Client: Which surface does my nanobody cover? The target is an Arm DNA-binding domain-containing protein from Flavobacteriaceae.

Target: MTIMRTSNTFSVLFWVDPKREVNHHVMIYARITVNQKRVLVSLKQKISIDLWDFQKRRAKGSSTKAKQINHYLDSVKARFFHCYQELTSKGKKLQES

Starting nanobody: QVQLQESGGGLVQAGGSLRVSCAASGRIGGFFAVAWFRQAPGKEREFLAAMEYDGLTEYGDSVRGRFTISRDYAKNSVDLQLDGLRPEDTAVYYCAATYSGWGVRSEKSYDYWGQGTQVTVSS

Here is the predicted structure of the unmutated complex.
């Protein structure tokens, strides 16, 4: 049996608020959770509310606009994850030295 | 088109237990949060408990230790176990859900509401 060490966690959730629609568009936000601490970030990216998939938390369909938005969301998630990995790695090195 | 349906209410004697369930027409895991509120006659709607998408829970002060929120992906439900019931717990119990991440305690944060299920606790 392997003893799991799960003290470091990371997740990103994208969401919109349909009640804050302006001109049929809503702002995309991210909830970032690190070790159960939650941070809200505005992505400064809007999407047509009709294009947002509330269940999958991304743009729906395969239109050029949907693909552009989803690629952007993937890149944002990758950048946050990279920052998380760097900070965790730096913390380990400082602690060990 | 999200629809929420509560079930499991009823009449119970003081000290008893009930389990209320909230079923959704969409995937329950797609919400940012699902919560339970209650409203007794002549009183304001009161926050009881919330389950966030990542499993974190919050409880209202009046019910901490007596009520337990849980999520069942197989049943696509969020349930509230009501233990140690007292006559003052008599109310209509409402399920609510939101896709938005503003907060979980305020009823104004929730966009979708069920019709409610009556819980009546006799002395």
């Amino acid at each position: 049996m392997t003893i799991m060490r799960t003290s470091n966690t990371f997740s990103v959730l994208f969401w919109v608020d349909p009640k804050r629609e302006v001109n049929h568009h809503v702002m995309i936000y991210a909830r970032i959770t690190v070790n159960q601490k939650r941070v809200l970030v505005s992505l400064k990216q809007k999407i047509s509310i009709d294009l947002w998939d509330f269940q999958k938390r991304r743009a729906k369909g395969s239109s050029t606009k949907a693909k552009q938005i989803n690629h952007y969301l993937d890149s944002v998630k990758a950048r946050f994850f990279h920052c998380y990995q760097e900070l965790t790695s730096k913390g380990k090195k400082l602690q060990e030295s | 088109q999200v629809q929420l349906q509560e079930s499991g209410g009823g009449l119970v004697q003081a000290g008893g237990s009930l389990r209320v369930s909230c079923a959704a027409s969409g995937r329950i895991g797609g919400f940012f949060a699902v919560a339970w509120f209650r409203q007794a006659p002549g009183k304001e709607r009161e926050f009881l408990a919330a389950m966030e998408y990542d499993g974190l829970t919050e409880y209202g002060d009046s019910v901490r230790g007596r009520f337990t929120i849980s999520r069942d992906y197989a049943k696509n439900s969020v349930d509230l176990q009501l233990d140690g019931l007292r006559p003052e717990d008599t109310a209509v119990y409402y399920c609510a859900a939101t896709y938005s991440g503003w907060g979980v305690r305020s009823e104004k944060s929730y966009d979708y509401w069920g019709q409610g299920t009556q819980v009546t606790v006799s002395s």

Consultant: It covers strands bearing target L13, W15, Y29, R31, R38 and L40, plus loops around D17 and R57. Numbering is sequential along each chain, with no antibody scheme. All structures and binding outcomes here are predictions, with no affinity measurements behind them.

Client: In CDR3, binder W102 packs against target W15, D17, R20, Y29 and L40 and hydrogen-bonds to D17, while E107 has no steady contact. Would W102F/E107P disrupt binding?

Consultant: No, predicted binding looks undisturbed, and the start remains the current lead. F102 keeps the packing without the hydrogen bond, suggesting the ring matters more. P107 makes no steady contact.

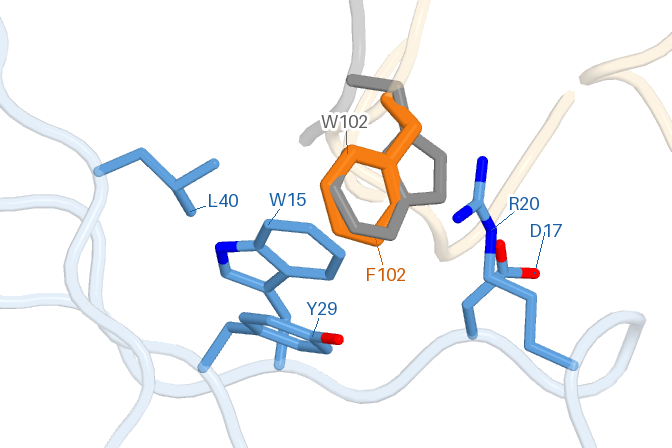
W102F beside target W15, D17, R20, Y29 and L40, with the old side chain gray, the new orange and target residues blue. Dashes in these pictures mark polar contacts in a single prediction; the description keeps to bonds found in a majority of the models.

Client: Binder E52 forms salt bridges with target R31 and R38. Binder S100 packs against W15 and D17, hydrogen-bonding to D17 and the V16 backbone. Is E52D/S100G bad news?

Consultant: Yes, predicted binding suffers, and no reliable pose emerges. Aspartate has less reach and glycine lacks the hydroxyl, so either could be responsible.

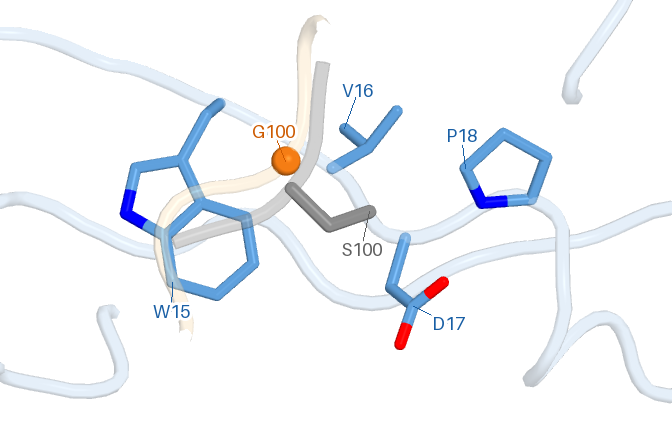
S100G beside target W15, V16, D17 and P18.

Client: Binder G29 makes a backbone hydrogen bond to target R57, and W102 lies against the W15 patch. Up, down or flat after G29S/W102F?

Consultant: Flat, as modelled, so the current lead stays. S29 keeps that bond, which needs no side chain, and F102 again preserves the packing.

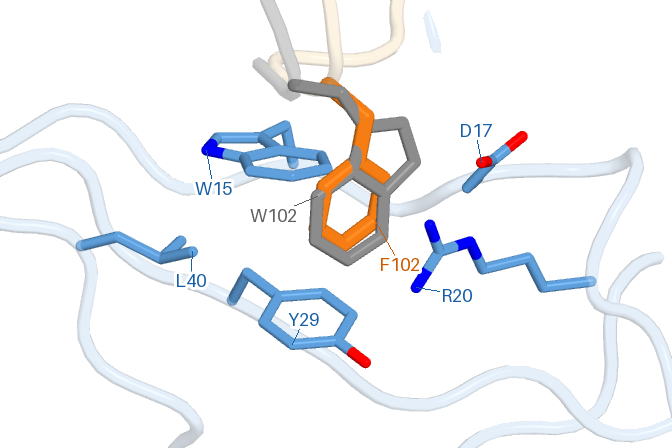
W102F beside target W15, D17, R20, Y29 and L40.

Client: Binder F31 grazes target R57, and binder L56 rests against Q36 and R38. Would F31Q/L56M disrupt binding?

Consultant: Yes, disruption is predicted, with no dependable pose. F31 might support CDR1's shape, but the contacts don't single out either substitution.

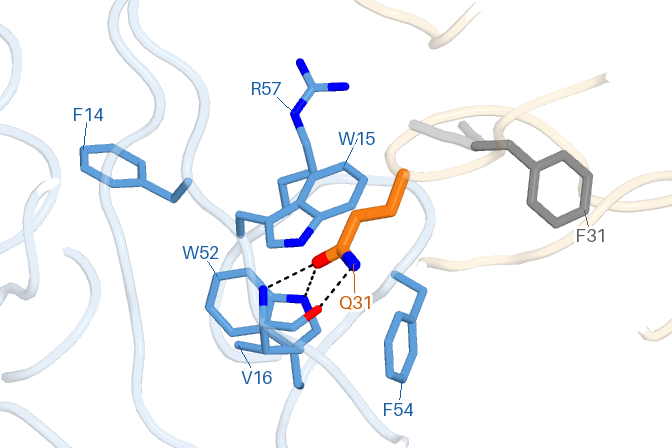
F31Q beside target F14, W15, V16, W52, F54 and R57.

Client: Binder R27 brushes target Q55, while W102 sits by W15 and D17. Does R27Y/W102D spell trouble?

Consultant: Yes, predicted binding suffers badly, and the pose is uncertain. I suspect the acid replacing a ring near target D17, though this pair can't establish that.

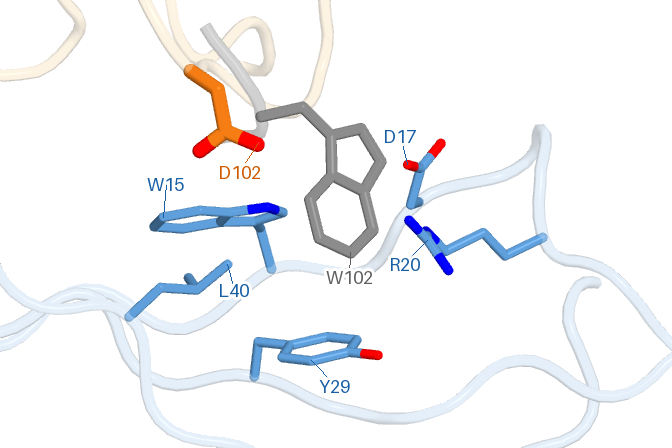
W102D beside target W15, D17, R20, Y29 and L40.

Client: Binder Y53 packs against target L13. Binder D111 forms a salt bridge with K19 but lies near the like-charged D17. Up, down or flat for Y53K/D111E?

Consultant: Far down in the prediction, with no trustworthy pose. Lysine may suit L13 poorly and be repelled by target R31, but the longer acid could also contribute.

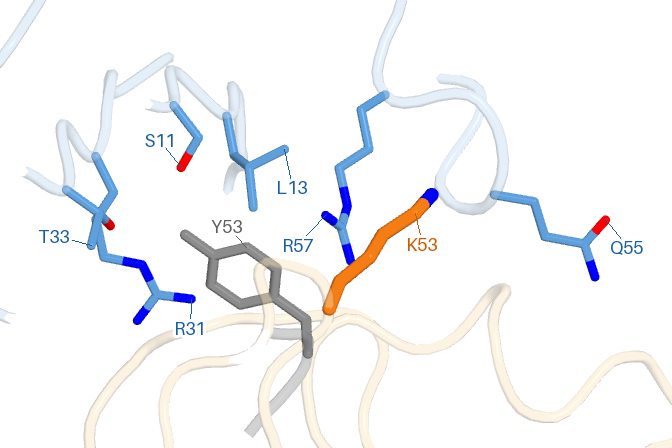
Y53K beside target S11, L13, R31, T33, Q55 and R57.

Client: Would W102D alone, replacing the binder's ring against target W15, Y29 and L40, disrupt binding?

Consultant: Yes, severely, by prediction, leaving no credible pose. This substitution suffices without R27Y. Aspartate probably forfeits the hydrophobic packing while bringing negative charge near target D17.

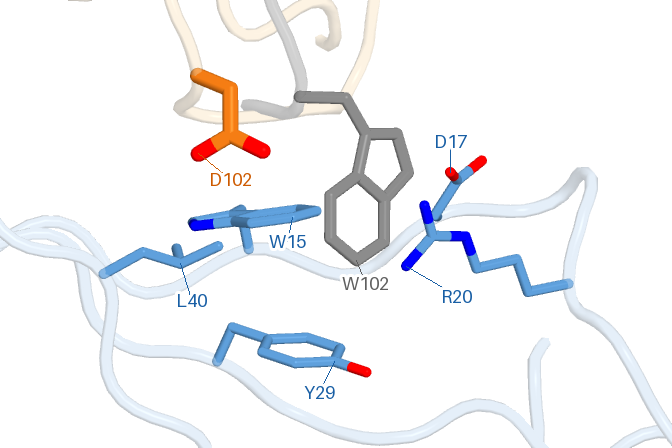
W102D beside target W15, D17, R20, Y29 and L40.

Client: Binder G26, in CDR1, has no steady target contact. Is G26R bad news?

Consultant: No, good news: predicted binding rises, and this mutant becomes the current lead. R26 only skims target Q55, too little to explain the gain.

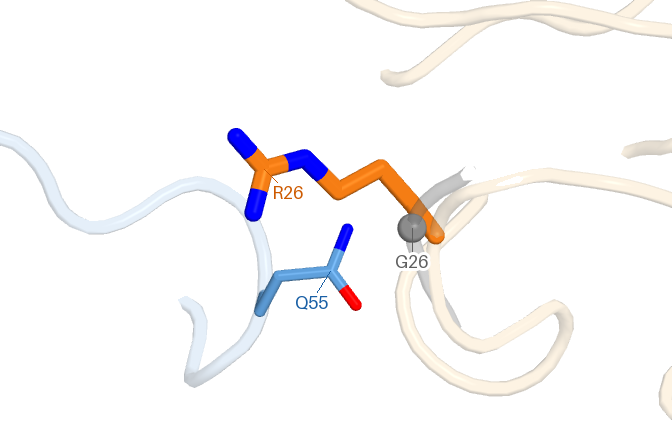
G26R beside target Q55.

Client: Binder S100 hydrogen-bonds to target V16 and D17, and G101 lightly touches W15 and R31. Which way does S100V/G101L go?

Consultant: Sharply down, as computed, without a settled pose. Losing the hydroxyl or crowding this stretch of CDR3 could explain it.

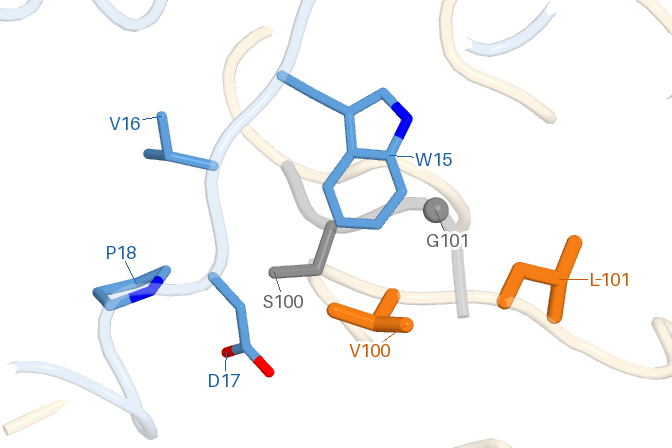
S100V/G101L beside target W15, V16, D17 and P18.

Client: Would F31E/W102G disrupt binding? Binder F31 just reaches target R57, and W102 covers the W15 patch.

Consultant: Yes, heavy disruption is predicted, and no convincing pose appears. Glycine leaves nothing to cover that patch, consistent with needing a ring, although F31E may share the blame.

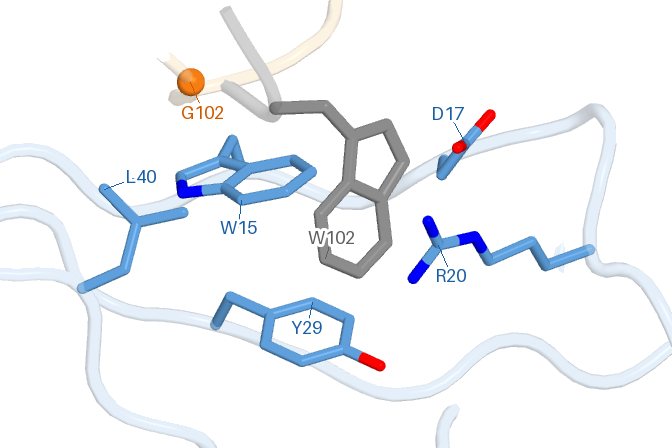
W102G beside target W15, D17, R20, Y29 and L40.

Client: Binder G29 bonds to target R57 through its backbone. Binder Y99 packs against F54 and hydrogen-bonds to Q55. Is G29L/Y99D bad news?

Consultant: Yes, expected binding falls steeply, and the pose is unresolved. Aspartate probably can't replace the aromatic contact with F54, and leucine may crowd a spot that tolerated serine.

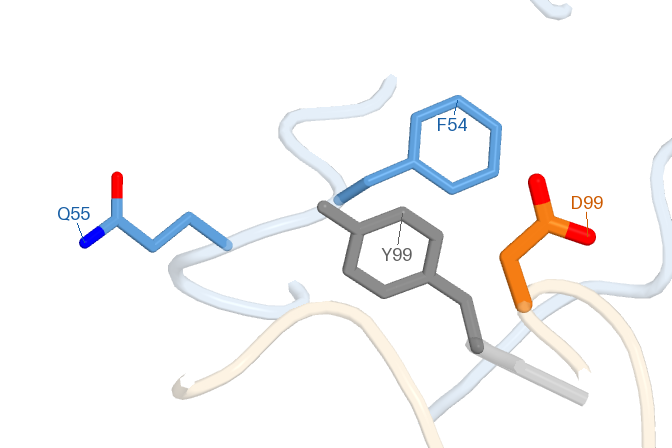
Y99D beside target F54 and Q55.

Client: Binder W102 occupies the W15 patch, and D111 packs against target K19, forming a salt bridge. Up, down or flat with W102F/D111Y?

Consultant: Up, in the prediction, so both substitutions join G26R in the current lead. F102 keeps its packing, and Y111 lies against K19 without the salt bridge. Binder F31 gains a backbone hydrogen bond to target R57, while S100 loses its W15 and V16 contacts. Earlier W102F mutants were flat, which hints at tyrosine suiting the lysine's hydrocarbon stem, but nothing isolates D111Y.

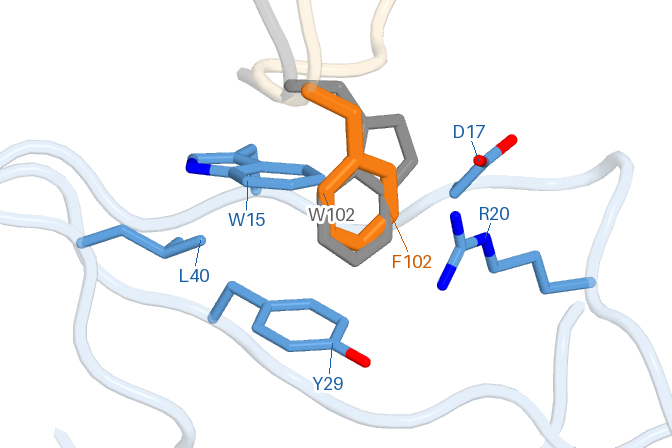
W102F beside target W15, D17, R20, Y29 and L40.

Client: Binder G30 makes a backbone hydrogen bond to target R57, and E107 has no steady partner. Would G30I/E107P disrupt binding?

Consultant: Yes, a large loss is predicted. I30 keeps the bond and packs against target Q55, but binder Y99 loses its hydrogen bond to Q55. P107 stays out of steady contact and appeared in a neutral mutant earlier, so isoleucine straining the loop is the likelier cause.

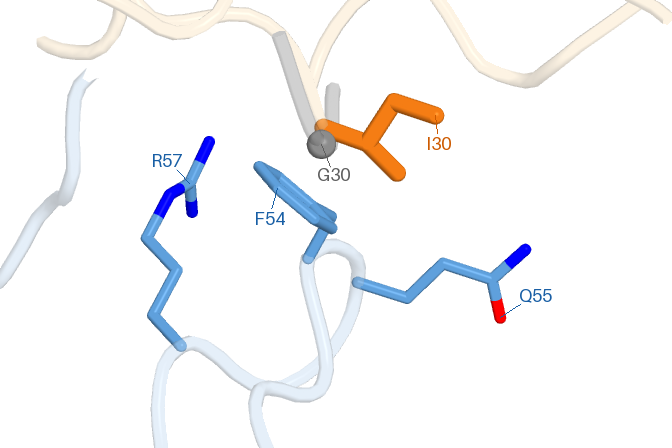
G30I beside target F54, Q55 and R57.

Client: Binder R26 skims target Q55, and S100 packs against and hydrogen-bonds to D17. Is R26T/S100L unwelcome news?

Consultant: Yes, modelled binding suffers greatly, with no secure pose. The mutant gives up the helpful arginine and the hydroxyl facing D17, and both may count.

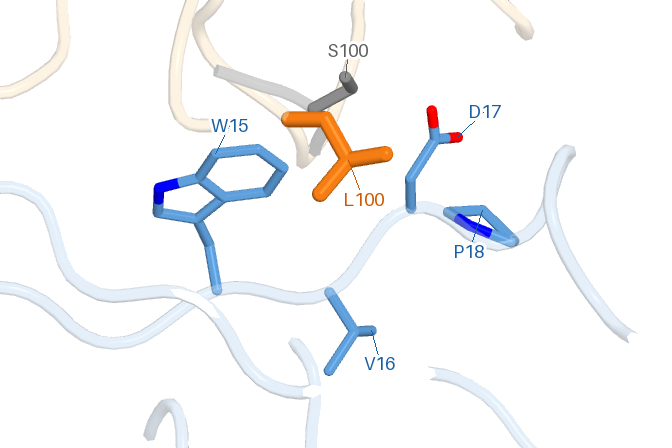
S100L, laid onto the earlier design's pose, beside target W15, V16, D17 and P18.

Client: Binder E52 pairs with target R31 and R38, and S100 with D17. Up, down or flat after E52Q/S100I?

Consultant: Far down, by prediction, and the pose is unreliable. Glutamine can't form salt bridges, and isoleucine's side chain can't hydrogen-bond. Either loss could matter.

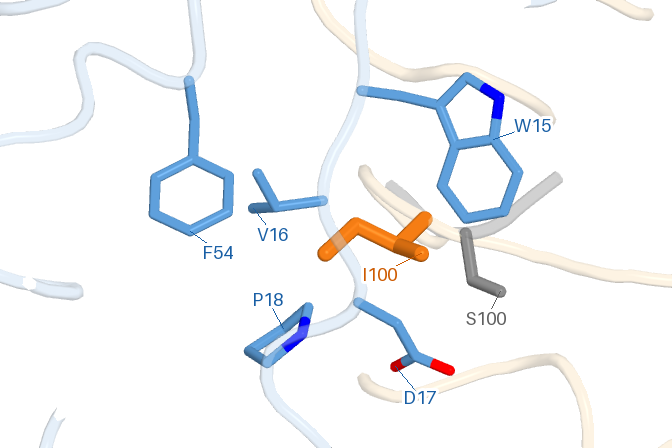
S100I, laid onto the earlier design's pose, beside target W15, V16, D17, P18 and F54.

Client: Binder L56 rests against target R38, and S109 has no steady contact. Would L56V/S109N disrupt binding?

Consultant: No, it is predicted to enhance binding and becomes the current lead. V56 still packs against R38, and N109 has no steady partner. Binder R27 gains a hydrogen bond to target Q55, while Y99 loses its own and picks up packing with P18. A small repositioning may be responsible, with neither substitution separately credited.

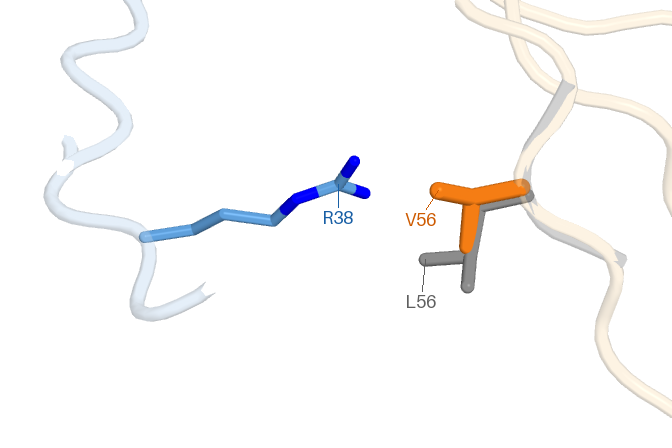
L56V beside target R38.

Client: Which design is best overall?

Consultant: That one, carrying G26R/L56V/W102F/S109N/D111Y. Its predicted binding is far better than the start's, with moderate confidence in the modelled interface.

Final nanobody: QVQLQESGGGLVQAGGSLRVSCAASRRIGGFFAVAWFRQAPGKEREFLAAMEYDGVTEYGDSVRGRFTISRDYAKNSVDLQLDGLRPEDTAVYYCAATYSGFGVRSEKNYYYWGQGTQVTVSS

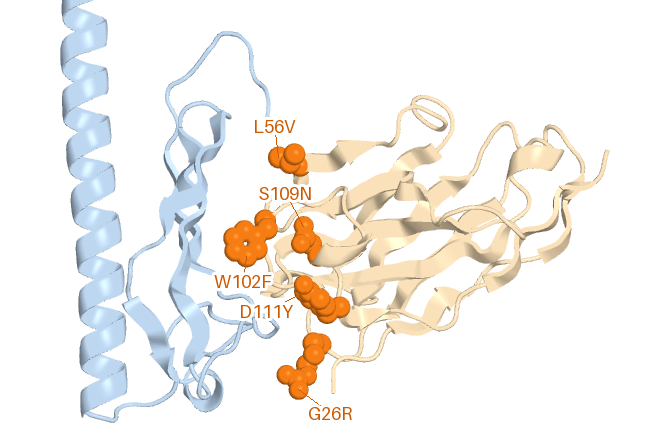
The whole final complex, target pale blue and binder pale orange, with side chains that differ from the start as orange spheres.

Client: So what does this target want from a binder?

Consultant: The predictions favor an aromatic ring at binder position 102 against target W15, Y29 and L40, with phenylalanine serving about as well as tryptophan. They favor keeping binder F32 and Y53 on target L13, Y99 on F54, the acids E52 and D54 toward R38, with E52 also reaching R31, and a small hydroxyl at 100 for D17. CDR1 holds target R57 through its backbone and Q55 through R27. Arginine at 26 is favored, as are tyrosine at 111 and valine at 56 in their combinations.

The clearest thing to avoid is aspartate at 102. Glycine there, bulk at 29, 30 or 101, and replacing F31, E52, Y53, Y99 or S100 also look unfavorable, though that evidence comes only from paired substitutions.